The target is a bacterial DUF5679 domain-containing protein, or possibly one domain of it, with the sequence: MIKKILAPVQAWILLQGKCVGCGRNLSGAKKVEISGSLQKVICRCSRIYVFDKRRGRYHRATFEEAGYGKN

The starting binder is an antibody Fv, numbered sequentially along each chain: VH: QVQLVQSGAEVKETGESLNISCKVSGNSFTVNIISWVRQMPGNGLEWMGRININIDYINYRPSFQGHVTISADKSTSTAYLQWRSLKASDTAMYYCARLRVEFEGDTEIFIGFDIWGQGTMVTVSS VL: EIVMTQSPLTLPVTPGAPASISCRSSQSLLESNGKNALDWYLQKPGQSPQLLIYLASKRASGVPDRFSGSGSGTDFTLKISRVEAEDVGVYYCMQHRSLLDFGQGTRLEIK

The predicted pose of the binder on its target:
């Protein structure tokens, strides 16, 4: 039950451009270009997101997008 | 089963360079965030900085930035702490420690330093 | 930088008695996910530190249930319900909300 309630709140926090863990603005986070429109966004707390410049939206980095699935 | 194995003790003179290492062995985890922690003789623990080996993302405590260099080799899962010119005040025990990361849904949950290296004693004489 | 203040700095305890260690932070450690970015560590004499408590209140694997953590925001407490001889060492709180900072340590001694 708590997990289901937290998911909509976390989506709302991310829509505001904030880290869903620590709450920092992601606009100031370190950015690494992935492709033409996509940036990896690394929060100061070490949580990782992807920013889609065409849509102006963040999503959580998948395990692969974060680089955790590769040696 | 995961271990952090540090390089051996060092006895150096002021002005010399030094590179000490921390190897992640036995690791089935894909997330390796390694911190360096200094403990000066008779003193408490002092965080120096960290590296996410997977993505080469580094953070320093501001007081250590420019005084040490943190780096890693992803292919060997090894983190490094380097000095260009040692000072007598660098005499200390140096630990590496892994931040354990778990996921609650899509969110990283930081568990803390669940695994520590054995320490590397660095002694710097003038 | 978050200032982490522990008290007391030295804690002599009779074997079998309870012990309590306070840790206060200069800034809130409560993150937007509802979790406190606060750990407790024990460094026994001659050893590397070991994790006792994470997220303010959760025991790490293998830690006896006589250890408990509580608190939120800026005030945190580590309790040992019955101190044993093997509990001797230095206890550190650590924040990891904004980079990392350790408290100055609390030396637990058997008297």
């Amino acid at each position: 039950m708590i997990k289901k309630i937290l998911a909509p709140v976390q989506a709302w926090i991310l829509l505001q451009g904030k880290c869903v863990g620590c709450g920092r603005n992601l606009s100031g986070a370190k950015k690494v270009e992935i492709s033409g429109s996509l940036q990896k966004v690394i929060c100061r707390c070490s949580r990782i997101y992807v920013f889609d410049k065409r849509r102006g939206r963040y999503h959580r980095a998948t395990f692969e997008e974060a680089g955790y699935g590769k040696n | 089963q995961v271990q952090l194995v540090q390089s051996g003790a060092e006895v150096k003179e002021t002005g010399e360079s030094l590179n000490i290492s921390c190897k992640v062995s036995g690791n089935s985890f894909t997330v390796n965030i390694i911190s360096w922690v200094r403990q000066m003789p008779g003193n408490g623990l002092e965080w120096m900085g960290r590296i996410n080996i997977n993505i080469d993302y580094i953070n320093y405590r501001p007081s250590f930035q420019g005084h040490v260099t943190i780096s890693a080799d992803k292919s060997t899962s090894t983190a490094y702490l380097q000095w260009r010119s040692l000072k007598a005040s660098d005499t200390a025990m140096y630990y590496c420690a892994r931040l354990r990361v778990e996921f609650e849904g899509d969110t990283e949950i930081f568990i803390g330093f669940d695994i520590w290296g054995q320490g590397t004693m660095v002694t710097v004489s003038s | 930088e978050i200032v982490m203040t522990q008290s007391p700095l030295t804690l002599p305890v009779t074997p079998g008695a309870p012990a309590s260690i306070s840790c206060r932070s200069s800034q809130s450690l409560l993150e937007s996910n509802g979790k406190n970015a606060l750990d407790w560590y024990l460094q026994k004499p001659g050893q590397s530190p070991q994790l006792l408590i994470y997220l303010a209140s959760k025991r790490a694997s293998g830690v006896p249930d006589r250890f408990s953590g509580s608190g939120s925001g800026t005030d945190f407490t580590l309790k040992i319900s019955r101190v044993e001889a093997e509990d001797v060492g230095v206890y550190y709180c650590m924040q990891h909300r904004s980079l990392l900072d350790f408290g100055q340590g609390t030396r637990l001694e058997i008297k």

The site on the target includes a loop from C19 to R24, a stretch of strand and loop from I42 to I48, and the region from R60 to Y68, with Q10 and K30 also contributing. The light chain meets the first loop, while the heavy chain covers most of the rest. Both the structures and the binding effects described here come from computation, not experiment. Each variant is built on and compared with the best design so far, called the reference.

Heavy-chain Y57W enlarges a CDR-H2 tyrosine that rests against target K30 and I42. The predicted effect is strongly negative. No reliable bound arrangement emerges, perhaps because the larger indole does not fit where the tyrosine ring lies.

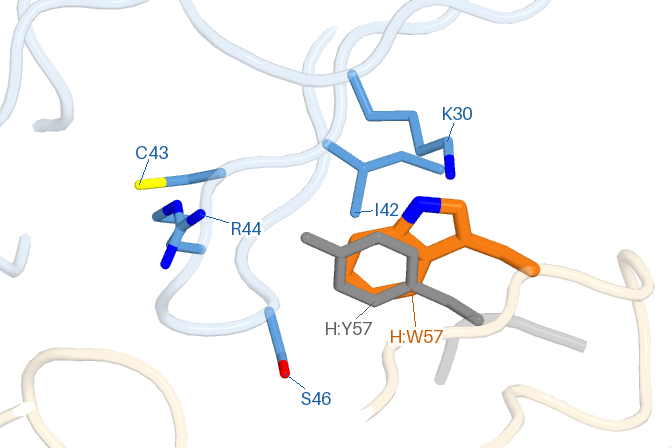
Heavy-chain Y57W near target K30 and I42, with the old side chain gray, the new one orange and the target's residues blue. These views use one predicted model apiece and draw its polar contacts as dashes; the discussion ignores those that don't recur across predictions.

Light-chain S32V replaces a CDR-L1 serine whose backbone hydrogen bonds to that of target G21. Predicted affinity is lower, and the complex cannot be modelled with confidence. A backbone bond needs no hydroxyl, so the contacts offer no clear cause.

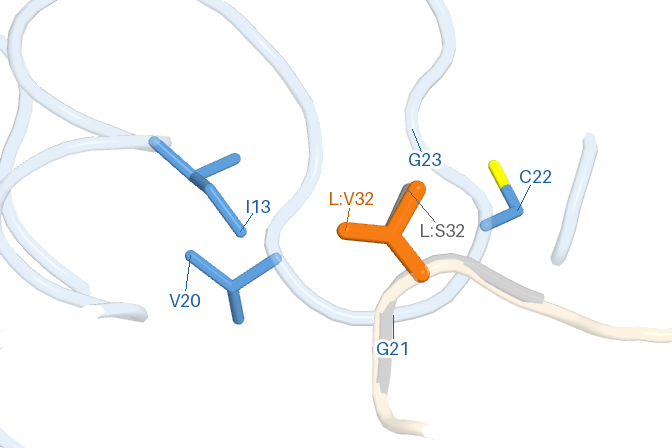
Light-chain S32V, laid onto the earlier pose, beside target V20 to G23.

The next variant combines heavy-chain T107G with light-chain E31L. T107, in CDR-H3, hydrogen bonds to target Q10 and touches V20, while E31, in CDR-L1, lies against target G21 and C22 and forms a salt bridge with R47. Predicted affinity is essentially unchanged, and the reference stays. The glycine only grazes target R60, and the leucine rests on G21. Backbone bonds to target G21 and R47 disappear, but light-chain S32 gains a bond to target V20 and light-chain R97 packs against C22, which may compensate.

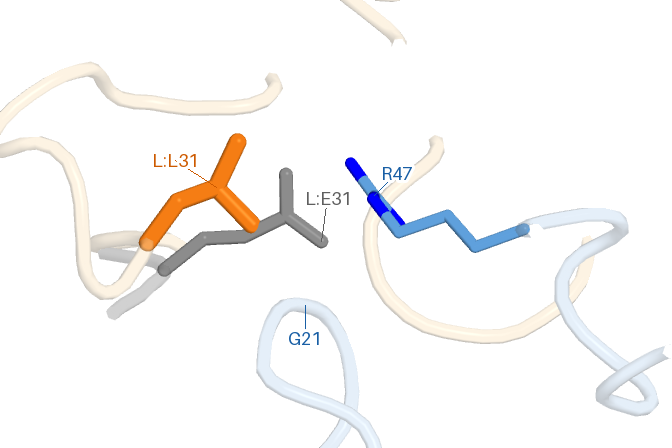
Light-chain E31L near target G21 and R47, with the old binder laid onto the new pose.

Heavy-chain I55D puts a charge in CDR-H2, where isoleucine contacts target I42 and I48. Predicted affinity is much lower, with no dependable pose. Pressing a carboxylate against two isoleucines probably costs hydration and forfeits hydrophobic packing.

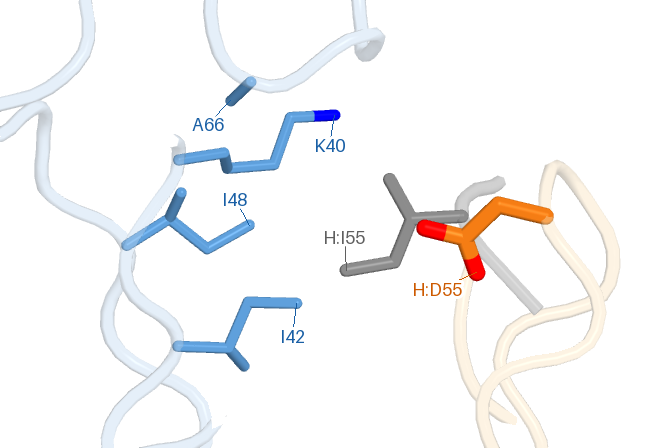
Heavy-chain I55D, laid onto the earlier pose, near target I42 and I48.

Heavy-chain T107P is paired with light-chain N33D, changing the threonine at target Q10 and V20 and a CDR-L1 asparagine that touches G21 and bonds to it through the backbone. The predicted effect is positive, and this variant becomes the reference. The proline packs against target V20 and G21, and the aspartate keeps the asparagine's contacts. Heavy-chain F103 gains contacts with target R60, T62 and A66, while heavy-chain D106 leaves R60 and light-chain R97 loses its bond to C22. Proline may stiffen CDR-H3 and aspartate may suit the arginine-rich site, but their contributions cannot be separated.

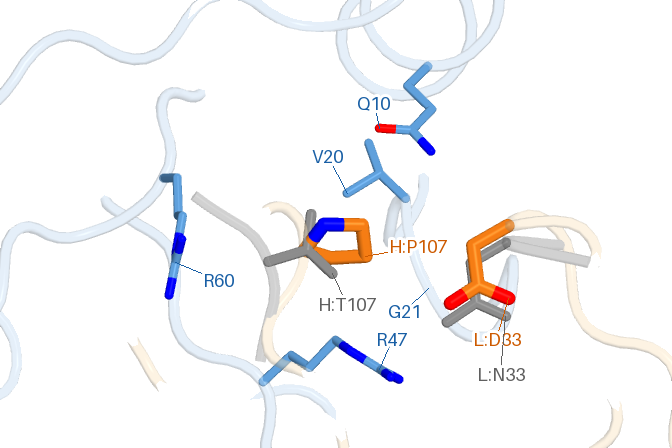
Heavy-chain T107P and light-chain N33D with target Q10, V20, G21, R47 and R60.

Heavy-chain F110E replaces a CDR-H3 phenylalanine lying across target C45, S46 and R47. The predicted effect is negative and large, and no credible complex results. Although R47 is a possible charge partner, glutamate presumably cannot replace the ring's broad packing surface.

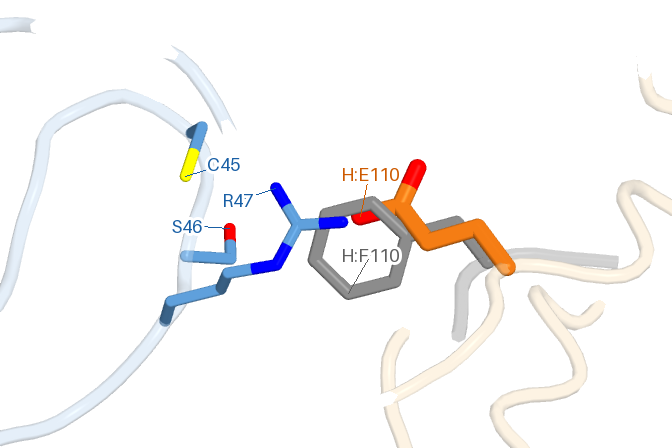
Heavy-chain F110E, laid onto the earlier pose, near target C45, S46 and R47.

Heavy-chain Y57W returns on the updated reference, where the tyrosine still meets target K30 and I42. Predicted affinity is far lower. The pose is again unresolved, suggesting that the changes elsewhere have made no room for tryptophan.

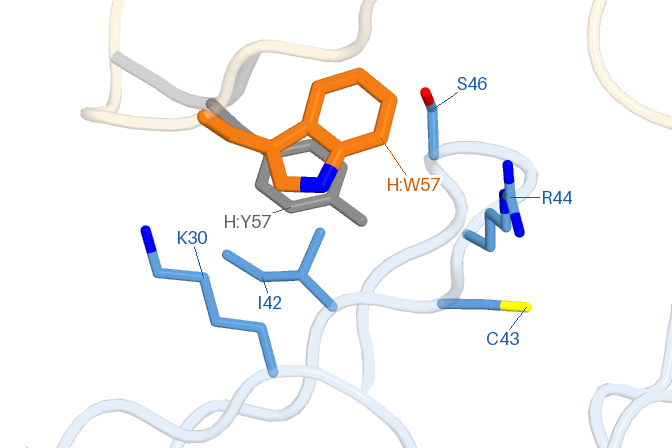
Heavy-chain Y57W beside target K30 and I42 to R44.

Light-chain S32V is also revisited. The serine now bonds to the backbone of target G23 as well as G21. Here predicted affinity is higher, and the mutation is carried forward. Valine keeps the backbone bond to G21 and lies against G21, C22 and G23, a glycine-rich surface that a compact nonpolar group can approach closely. The reversal suggests that valine depends on heavy-chain P107, neighboring light-chain D33, or both.

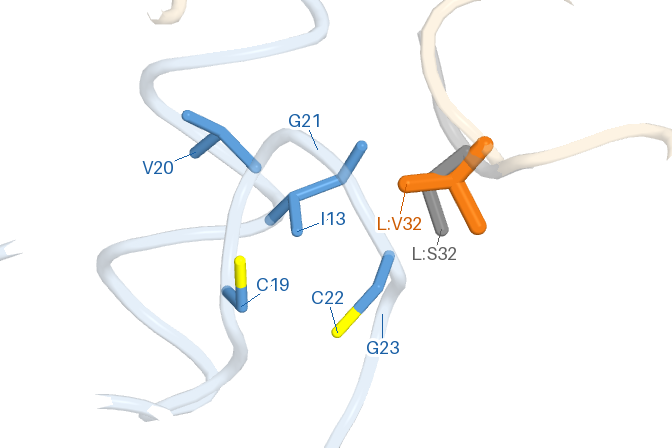
Light-chain S32V beside the target loop from C19 to G23.

Heavy-chain Y57F with light-chain L99I removes the hydroxyl from the ring at target K30 and I42 and reshapes a CDR-L3 leucine that only brushes target R44. The pair has a negative predicted effect. Phenylalanine keeps both contacts and isoleucine packs against R44, so the contacts do not explain the decline, and neither mutation can be singled out.

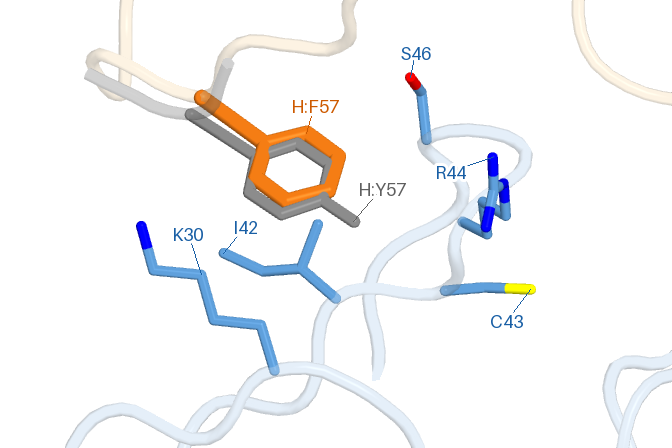
Heavy-chain Y57F near target K30 and I42.

Heavy-chain Y57W is next applied to the reference carrying light-chain V32, with the tyrosine's contacts to target K30 and I42 unchanged. The predicted effect is strongly negative, once more without a trustworthy pose. Failure in each background points to a local problem of fit.

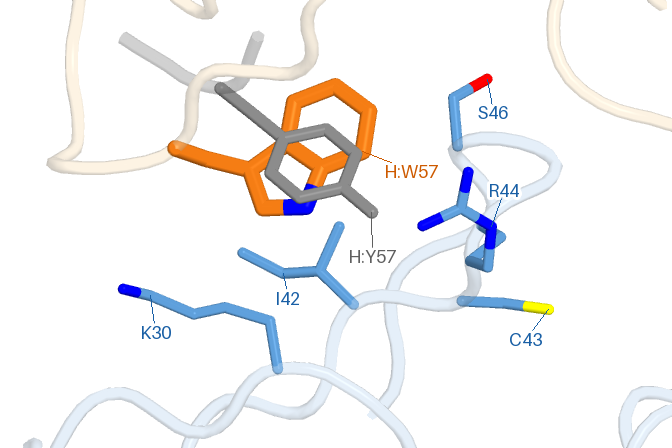
Heavy-chain Y57W with target K30, I42 and S46.

Heavy-chain N59Q/E108S alters CDR-H2 and CDR-H3. N59 has only marginal contact with target R44. E108 packs against target R47 and R60, bonds to R47 through its own backbone and to the backbone of I48, and forms a salt bridge with R60. Predicted affinity is lower for this variant. Glutamine reaches the backbone of R44, and serine keeps the R47 bond and hydrogen bonds to R60, but the salt bridge, packing and I48 bond are gone. Heavy-chain D106 also loses a bond to target Q10. Losing glutamate's charge and reach is a plausible cause, though it is not tested alone.

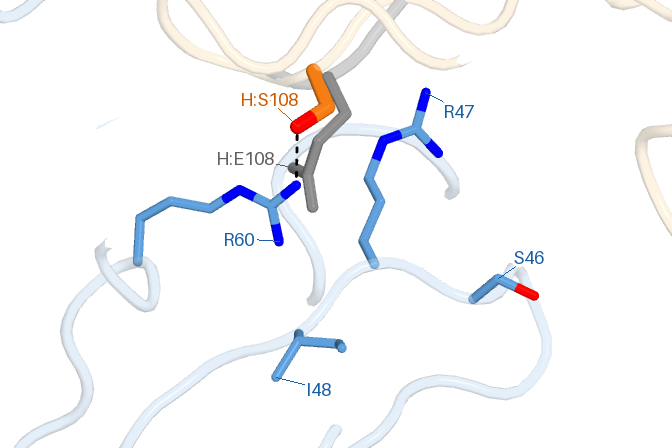
Heavy-chain E108S near target R47, I48 and R60.

Light-chain S98D changes a CDR-L3 serine that scarcely reaches target R24. The predicted effect is positive, making this the reference. Aspartate forms salt bridges with target R24 and R44, so the gain probably comes from placing a negative charge within reach of both arginines.

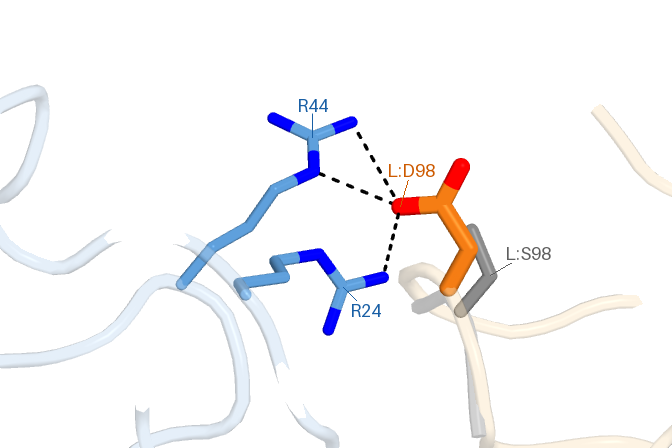
Light-chain S98D with target R24 and R44.

Heavy-chain Y57L/P107V replaces the tyrosine at target K30 and I42 and the proline, which now rests on target V20 and R47. Predicted affinity is much lower, and the binder cannot be placed reliably. Loss of the aromatic ring, of proline's backbone constraint, or of both could be responsible.

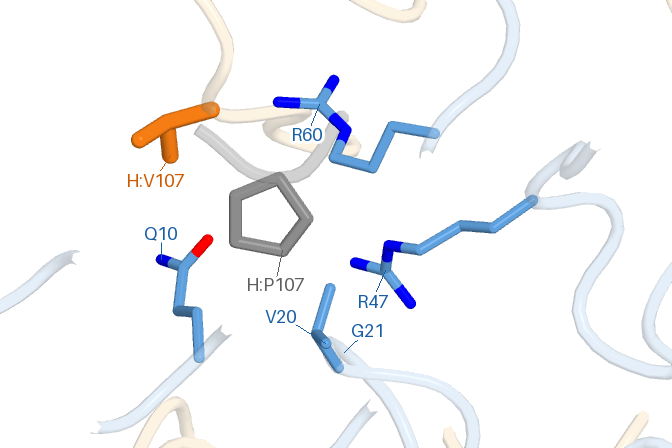
Heavy-chain P107V, laid onto the earlier pose, near target V20, G21 and R47.

Light-chain E31A shortens a glutamate that now touches only target C22, with light-chain D33 holding the salt bridge to R47. The predicted effect is negative. Alanine makes only slight contact with target G21, and heavy-chain E108 loses its bond to I48, although light-chain R97 regains one to C22. Alanine may be too short to pack against the loop.

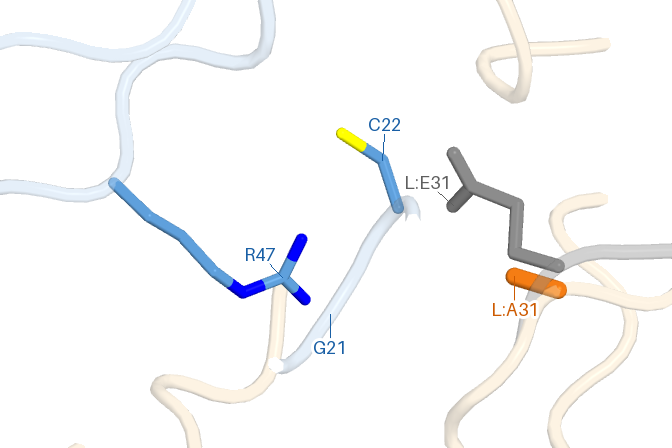
Light-chain E31A near target G21, C22 and R47.

Light-chain E31L/D98A replaces the same glutamate at target C22 and the aspartate bridging target R24 and R44. Predicted affinity is far lower. Leucine packs against G21 and C22, but alanine hardly reaches either arginine. The heavy-chain contacts also shift, with N52 and N54 leaving target Y68 and I55 leaving I42, while R50, N52 and V101 find new partners. Given the earlier predicted gain from S98D, the lost salt bridges probably matter, though leucine may contribute.

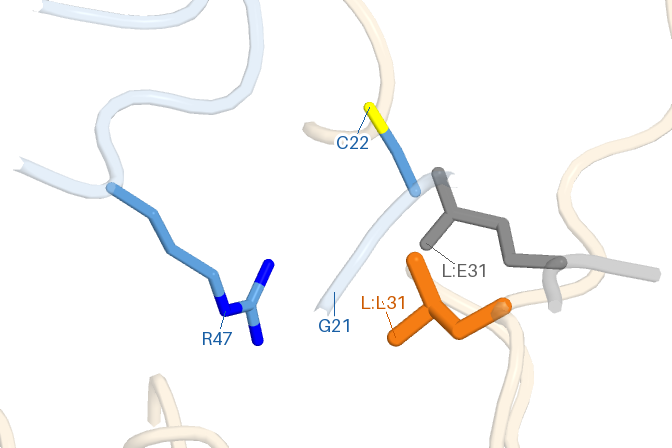
Light-chain E31L near target G21, C22 and R47.

The best design carries heavy-chain T107P and light-chain S32V/N33D/S98D. Its predicted affinity is far higher than that of the starting antibody, and its interface is modelled with moderate confidence. Its sequence is: VH: QVQLVQSGAEVKETGESLNISCKVSGNSFTVNIISWVRQMPGNGLEWMGRININIDYINYRPSFQGHVTISADKSTSTAYLQWRSLKASDTAMYYCARLRVEFEGDPEIFIGFDIWGQGTMVTVSS VL: EIVMTQSPLTLPVTPGAPASISCRSSQSLLEVDGKNALDWYLQKPGQSPQLLIYLASKRASGVPDRFSGSGSGTDFTLKISRVEAEDVGVYYCMQHRDLLDFGQGTRLEIK

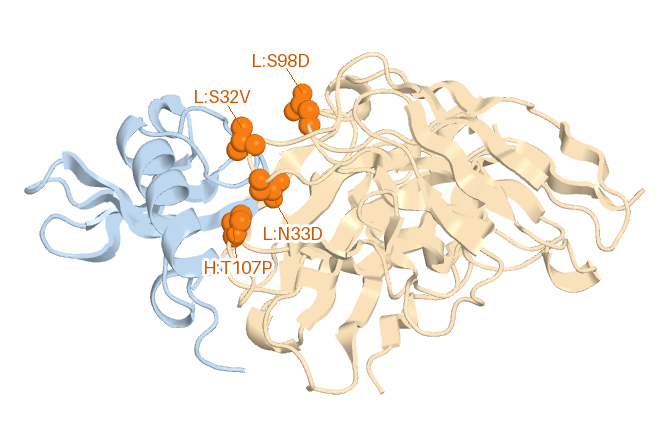
The whole final complex, with the target pale blue, the binder pale orange and the side chains that differ from the start as orange spheres.

Against this target, the predictions favor acidic side chains that reach its arginines: light-chain D98 at R24 and R44 and, on less direct evidence, heavy-chain E108 at R60 and light-chain D33 at R47. They favor hydrophobic or aromatic packing from heavy-chain I55 at target I42, Y57 at K30 and I42, and F110 across C45 to R47. Heavy-chain F103 covers target F63 and Y68 but is never varied. At the target's V20 to G23 loop, they favor preserved backbone bonds and compact nonpolar residues, with light-chain V32 helping only alongside heavy-chain P107 and light-chain D33. They disfavor tryptophan at heavy-chain 57, alanine at light-chain 31, and acidic replacements at heavy-chain 55 or 110, even on so basic a target.